The target was a polymerase nucleotidyl transferase domain-containing protein from Acidobacteriota: MRPEIESKRERIAEICRKYHVRRLAVFGSAVRSDFDPKHSDIDLLLELGSTLETRAEDYFGFTREVEELFGRDVDIVESGAVKNRIVREEIDRTKVLLYAA

The starting binder was an antibody Fv: VH: QVQLQQSGPGLVKPSGTLSLTCAVSGASISYAYLYSWVRQSPGRGLEWIGGIVGKRYTYYSPSLKSRVTMSVDQPKNQFSLHLTSVTAADTAVYYCARDDDGNDYWGQGTLVTVSS VL: DIQLTQSPSSLSVSVGDRVTITCRASQAIDVHLAWYQQKPGKAPKLLLYAADNLQSGVPSRFSGSGSGTDFTLTISSLQPEDFATYYCQHLDRISFFGGGTKVEIK

Co-folded model of the target and the binder:
Amino acid sequence: MRPEIESKRERIAEICRKYHVRRLAVFGSAVRSDFDPKHSDIDLLLELGSTLETRAEDYFGFTREVEELFGRDVDIVESGAVKNRIVREEIDRTKVLLYAA
Amino acid sequence: QVQLQQSGPGLVKPSGTLSLTCAVSGASISYAYLYSWVRQSPGRGLEWIGGIVGKRYTYYSPSLKSRVTMSVDQPKNQFSLHLTSVTAADTAVYYCARDDDGNDYWGQGTLVTVSS
Amino acid sequence: DIQLTQSPSSLSVSVGDRVTITCRASQAIDVHLAWYQQKPGKAPKLLLYAADNLQSGVPSRFSGSGSGTDFTLTISSLQPEDFATYYCQHLDRISFFGGGTKVEIK
């Protein structure tokens, strides 16, 4: 995993606790050696533990603070949304856990 | 109600670059599915070229890997194929498709001819 | 690399015939195989996925079987609209098509 992301683990954990994140992982180009920190988005696999009433606020708040932390847009994929077998298997094989509650 | 609409030039000069775009309606490219390019030479079978998941993962046919790139334009909900250093052997009908345990939606096809 | 060998390469058959087409993989691929029908000038149409699951809108005279290396597409009673070329495809991160089977009127 790239040093830019690794050095921010404690700040990421604080944001995750604030917004009721259950699990967070990074995947895609940010895990691989071809990551371009200036031009690549960061792909995150997000599992929220929010209630139905708080979920939207937690999602947007989490997204905003993580984008500010990294200084770039992030692509967030919710854990239950990936149904294609090939896509799911590749994310599961390559993802790196950042936070677990 | 997913539809794939292809665009791009049908004539390319030898040693040039073949470039095609596929616009997706009725679904977002950013999630869940692998999108692919497939070609078919006149009188020959189907050949898988490559696949892309958003801008996260690309997979290319080993025989074409050195000449092919694929990309996604997320705001336009489009994905593209670029094949460099083309020869007459690259003359084919090119299709874009969506992969969901099989290619369930296909573009209309674009005949690309490589000729002087 | 996985190679898919379809047999036969062509068939000459009559309406009402039972048609069987085989696809053999060079190594085990579980059930990750699809079947397509293609008519001249048109994109392929998905018939079956995961070896034996019928795609929505495909007539029940089409069926599939197999796992591992040996797979079969069957048309129980050929109809006039079934004269076409049929392809198998292994689907993984790298994908491969079989060479095709042309089903022609006798």

H: and L: mark heavy- and light-chain residues, numbered sequentially along each chain; target residues have no prefix. All structures and outcomes here were computed by modelling the complex and evaluating its interface, and none was measured.

The site combined acidic residues (D41, D43), hydrophobic surfaces (F27, V77) and, following N84, a helix bearing R85, I86, V87, E89 and E90. The heavy chain spanned these regions, while the light chain met the helix. Each design was compared with the baseline, the best design up to that point.

The first design combined H:Y59N and L:D92Y. H:Y59 had rested against E90, and L:D92 had formed a salt bridge with R85. Predicted affinity decreased sharply. The complex could not be modelled reliably, so lost packing and charge pairing were only possible explanations.

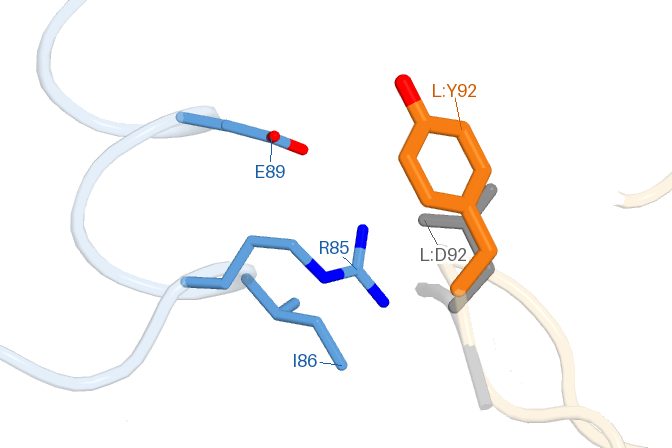
L:D92Y is overlaid on the earlier pose, with the old side chain gray, the new one orange and target residues R85, I86 and E89 blue. Throughout, dashed lines are the polar contacts of just the one model drawn; a bond that most other predictions lack is treated as absent in the text.

Next came H:Y57F and L:R93W. H:Y57 had contacted F27, G28 and E90 and hydrogen-bonded to T94 and the G28 backbone, while L:R93 had paired with E90. The calculation disfavored the design. Phenylalanine retained F27 and G28, and tryptophan met I86, but this packing probably could not repay the lost polar bonds.

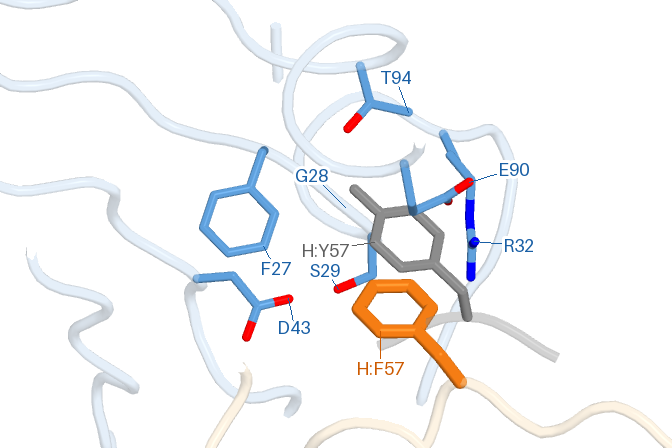
H:Y57F is shown with F27, G28, E90 and T94.

H:Y31L and H:R56S replaced a tyrosine lying against V77 and an arginine salt-bridged to D43. Predicted affinity increased, and both replacements entered the baseline. Leucine reached F27 as well as V77, while serine hydrogen-bonded to D43 and, through its backbone, to R32. A better hydrophobic fit, the new bonds or both may have outweighed the salt bridge.

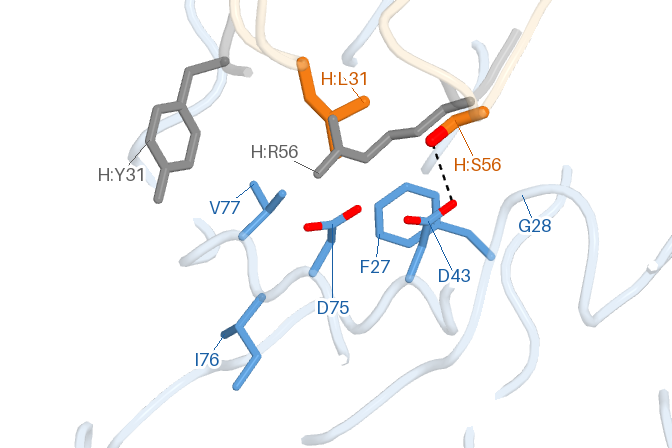
H:Y31L and H:R56S appear with F27, D43 and V77.

H:Y33F and L:R93S altered a tyrosine that grazed N84 and V87 and the arginine paired with E90. The combination was predicted to be deleterious. Phenylalanine only brushed V87, as serine did I86. Losing the E90 salt bridge, along with the hydrogen bonds of H:S56, plausibly contributed.

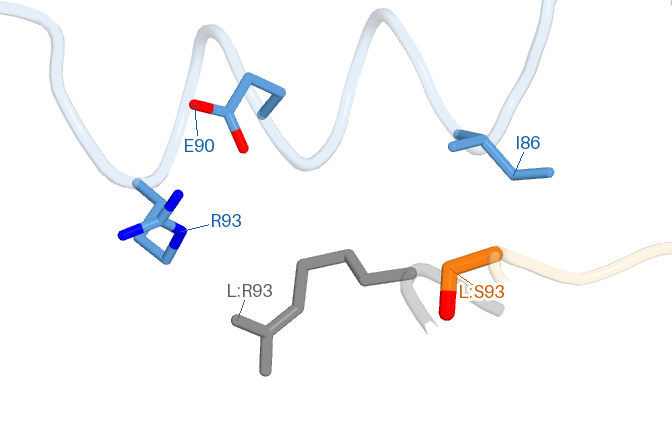
L:R93S is shown near the target's I86, E90 and R93.

H:Y33F was then paired with H:S56K, replacing the serine bonded to R32 and D43. Predicted affinity decreased. Lysine formed a salt bridge with D43 and bonded to the D41 backbone, but neighboring H:Y57 lost its contact with F27 and its bonds to G28 and T94. The added charge pair may have come at the price of a shifted loop.

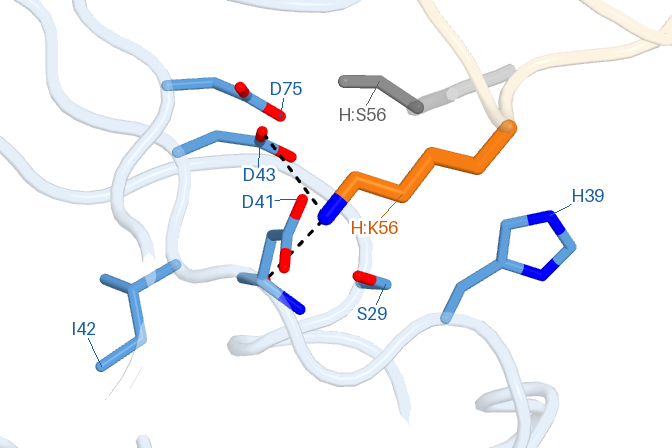
H:S56K appears with D41 and D43, with the old binder overlaid on the new pose.

H:A32E and H:V53I enlarged an alanine whose backbone bonded to that of N84 and a valine touching V87. The calculation favored the pair, and both were kept. Isoleucine stayed against V87, glutamate only skimmed N84 and V87, and H:Y59 gained a hydrogen bond to E90. Fuller hydrophobic packing might have helped, though the contacts gave no clear explanation.

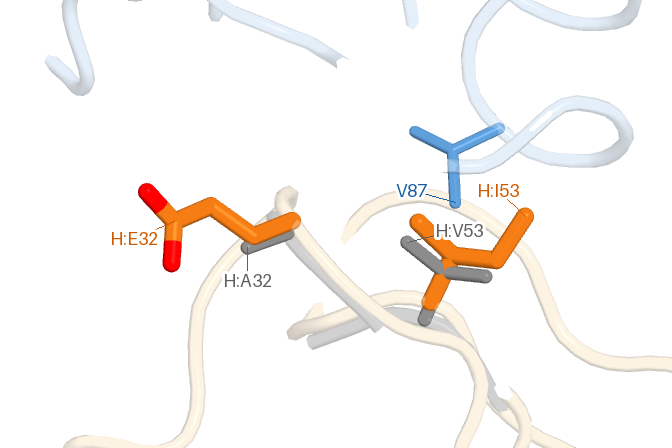
H:A32E and H:V53I are shown with V87.

Another design introduced H:Y57T and H:D100G. The tyrosine had contacted F27, G28, E90 and T94, whereas the aspartate had scarcely reached N84. Predicted affinity increased, making this the baseline. Threonine hydrogen-bonded to R32 and still touched E90, and the glycine backbone bonded to N84. H:L31 also gained D43 and D75, and H:E32 gained A81, although L:R93 lost its salt bridge. The smaller side chains perhaps let the heavy-chain loops settle more closely.

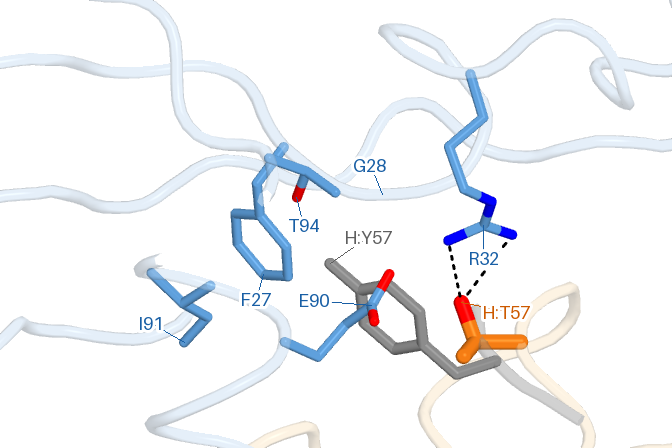
H:Y57T is shown among F27, G28, R32, E90 and T94.

H:Y33F and H:T57Y changed a tyrosine now resting on K83 and the threonine bonded to R32. This was predicted to be deleterious. The restored H:Y57 recovered its bonds to G28 and T94, but H:F33 left K83, H:E32 lost its backbone bond to K83, and H:L34 lost I86. Local gains apparently did not offset a looser hold near the start of the helix.

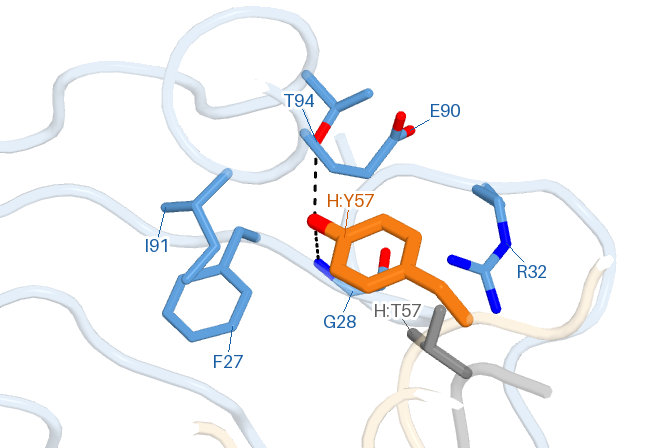
H:T57Y appears with F27, G28, R32, E90 and T94.

H:S56F and L:D92Y replaced a serine now bonded to S29 and R32 and the aspartate paired with R85. The calculation strongly disfavored them. Phenylalanine lay against F27, G28 and E90, but tyrosine made only glancing contact with the helix, and H:T57 lost its R32 bond. Both designs containing L:D92Y had fared very poorly, suggesting that the R85 salt bridge mattered, though neither isolated it.

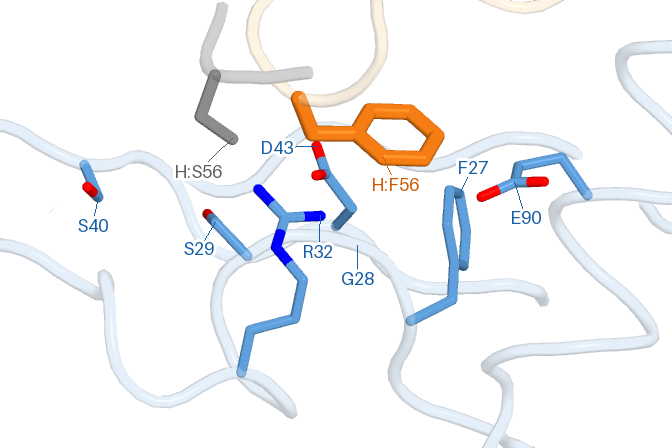
H:S56F is shown with F27, G28, S29, R32 and E90.

H:I53T and H:K55A shortened an isoleucine lying across I86 and V87 and a lysine salt-bridged to D41. A decrease in predicted affinity followed. Threonine kept only V87, and alanine hardly reached R32 and D43. Reduced hydrophobic cover and the missing charge pair were both plausible causes.

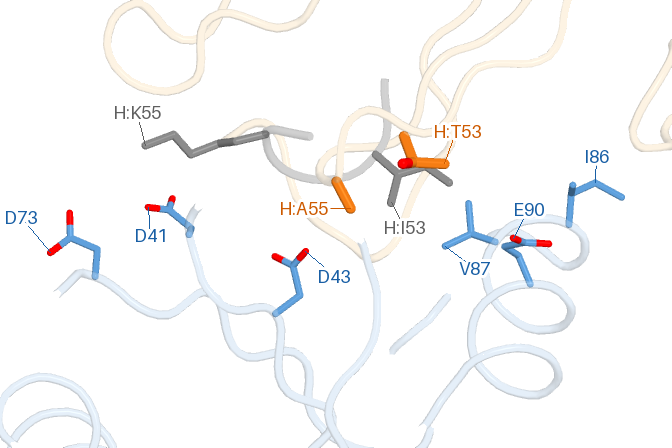
H:I53T and H:K55A appear with D41, D43, I86 and V87.

H:L34H and H:Y59F changed residues that both touched I86, with the tyrosine also hydrogen-bonding to E90. Predicted affinity decreased greatly. Histidine still met I86, phenylalanine touched E90 without bonding to it, and H:E32 lost its backbone bonds to K83 and N84. A polar ring may have suited I86 poorly, with the missing hydroxyl adding to the cost.

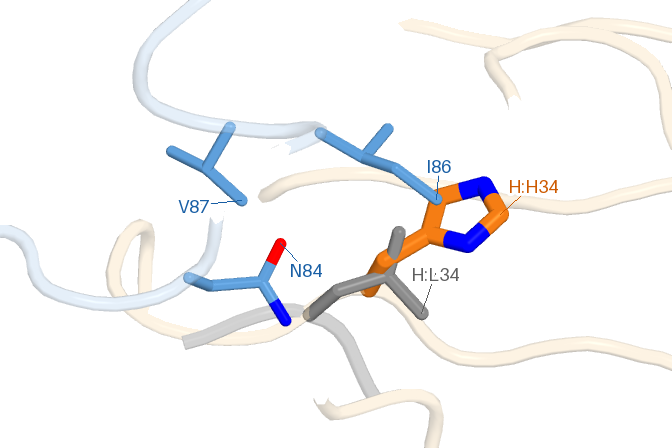
H:L34H is shown beside N84, I86 and V87.

H:L34H, at the same I86 contact, was next combined with L:H32D, replacing a histidine that touched and hydrogen-bonded to R85. This too was predicted to be strongly deleterious. Aspartate made a salt bridge with R85 and H:H34 stayed on I86, yet the H:E32 backbone bonds vanished again. The repeated pattern suggested that H:L34H disturbed its own loop.

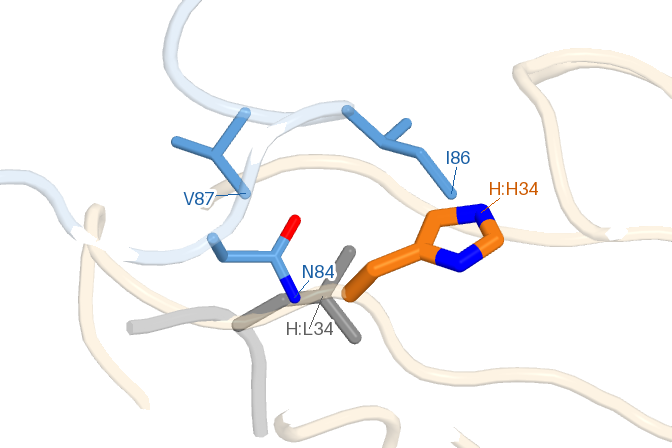
H:L34H appears with N84, I86 and V87.

L:L91K and L:R93V replaced a leucine whose backbone bonded to R85 and an arginine close to the target's like-charged R93. The design was disfavored by the calculation. Lysine kept the backbone bond, both new residues met I86, and valine also met E90. However, H:E32 lost its hold on A81, K83 and N84, which may have outweighed any relief from repulsion.

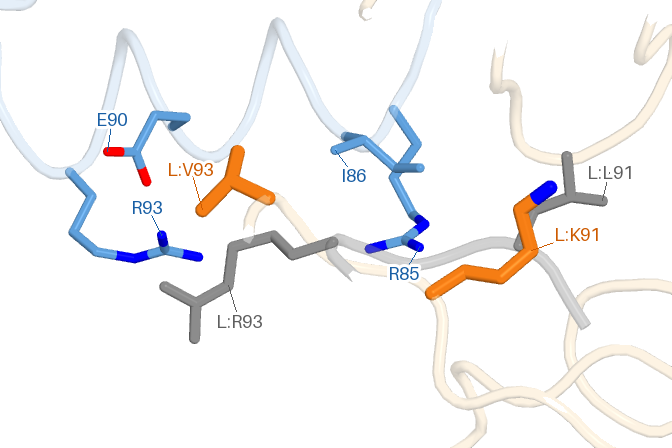
L:L91K and L:R93V are shown with the target's R85, I86, E90 and R93.

H:E32G and L:R93A trimmed the glutamate resting on A81 and that same arginine. Predicted affinity decreased. Glycine preserved the backbone bonds to K83 and N84 but not the A81 contact, and alanine only grazed I86. Contacts from H:L34, H:S56 and H:T57 also disappeared, suggesting a broadly looser fit.

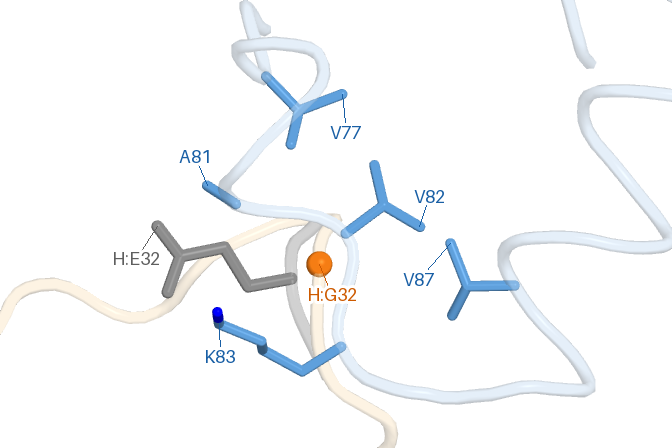
H:E32G appears with A81, V82 and K83.

H:Y33W and L:L91R enlarged the tyrosine against K83 and the leucine backbone-bonded to R85. The pair was predicted to be neutral, and the baseline stood. Tryptophan merely brushed V87, while arginine kept the backbone bond but brought positive charge near R85. H:E32 lost its backbone bonds as well, so the contacts did not explain why the design held level.

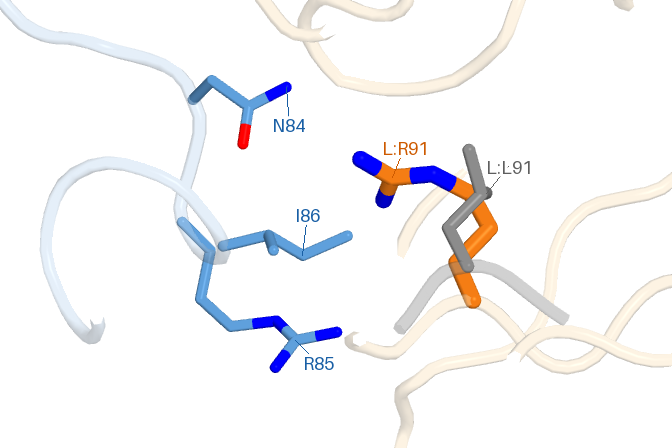
L:L91R is shown with N84, R85 and I86.

H:N103S and L:L91E changed an asparagine with no consistent target contact and, again, the leucine bonded to R85. They were predicted to be beneficial and were carried forward. Serine found no steady partner, and glutamate kept the same backbone bond. Negative charge near R85 might have helped, but no new salt bridge appeared and the cause remained uncertain.

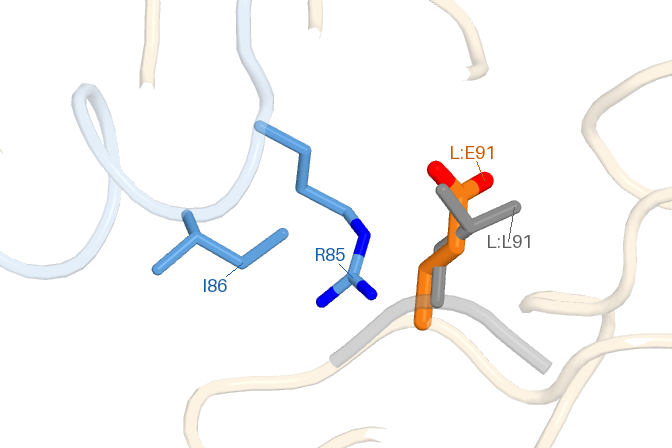
L:L91E appears beside R85 and I86.

H:I53V and H:G100Q replaced the isoleucine on I86 and V87 and the glycine bonded to N84. The calculation disfavored this design. Glutamine retained the backbone bond and reached K83, whereas valine lost I86. As with threonine earlier, the shorter side chain at H:53 may have covered the helix less well.

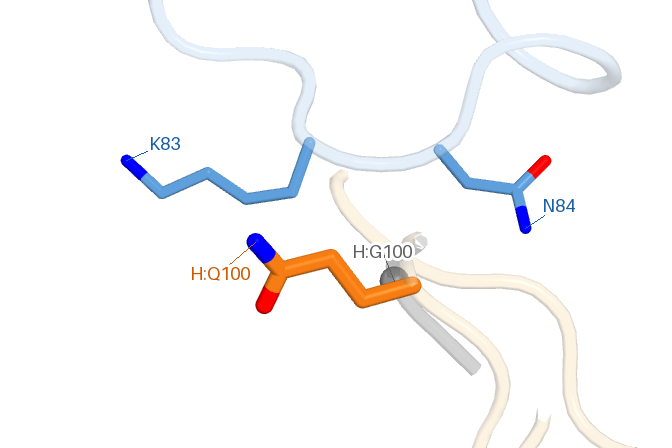
H:G100Q is shown with K83 and N84.

H:S56W and L:H32Y replaced residues hydrogen-bonded to S29 and R85, respectively. Predicted affinity decreased. Tryptophan lay against D43 and tyrosine against R85, with neither hydrogen bond retained. Aromatic bulk was probably a poor substitute on these polar surfaces.

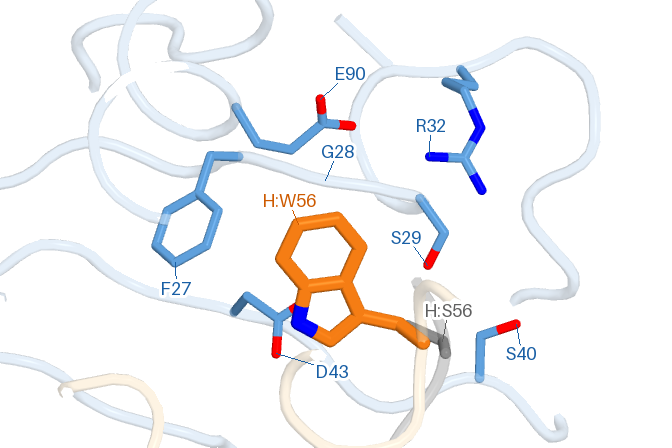
H:S56W appears with S29, R32 and D43.

The best design carried H:Y31L, H:A32E, H:V53I, H:R56S, H:Y57T, H:D100G, H:N103S and L:L91E. Its interface was modelled with confidence, and its predicted affinity was far above that of the starting Fv.

Its sequence was: VH: QVQLQQSGPGLVKPSGTLSLTCAVSGASISLEYLYSWVRQSPGRGLEWIGGIIGKSTTYYSPSLKSRVTMSVDQPKNQFSLHLTSVTAADTAVYYCARDGDGSDYWGQGTLVTVSS VL: DIQLTQSPSSLSVSVGDRVTITCRASQAIDVHLAWYQQKPGKAPKLLLYAADNLQSGVPSRFSGSGSGTDFTLTISSLQPEDFATYYCQHEDRISFFGGGTKVEIK

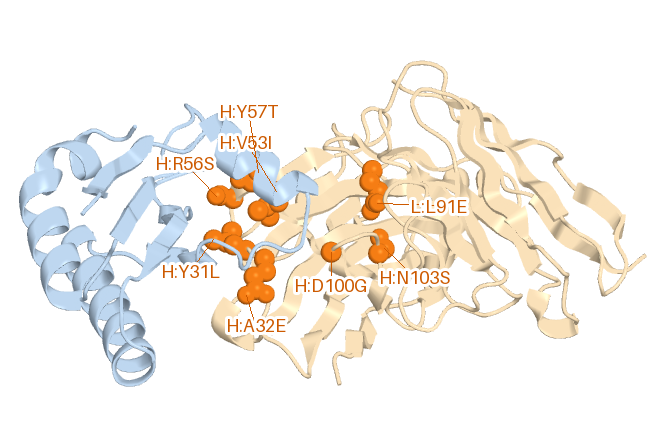
The whole complex is shown with the target pale blue, the binder pale orange and the replaced side chains as orange spheres.

Because replacements came in pairs, the preferences of single positions remained inferences. The predictions favored aliphatic side chains on the hydrophobic surfaces: leucine at H:31 against F27 and V77, leucine at H:34 against I86, and isoleucine at H:53 across I86 and V87. They also favored small hydroxyl-bearing residues at H:56 and H:57, bonding to S29 and R32. Around K83 and N84, the preferred arrangement used backbone bonds from H:E32, H:D99 and H:G100, with H:Y33 resting on K83. Elsewhere, H:K55 paired with D41, the H:Y59 hydroxyl suited E90, and L:H32, L:E91 and L:D92 gave R85 polar, acidic surroundings.

The predictions disfavored designs with histidine at H:34, tyrosine at L:92, phenylalanine at H:33 or large residues at H:56. Every design that replaced L:R93 also fell behind, despite the like charge beside it. Above all, an added salt bridge or aromatic contact did not ensure higher predicted affinity when neighboring residues lost their hold.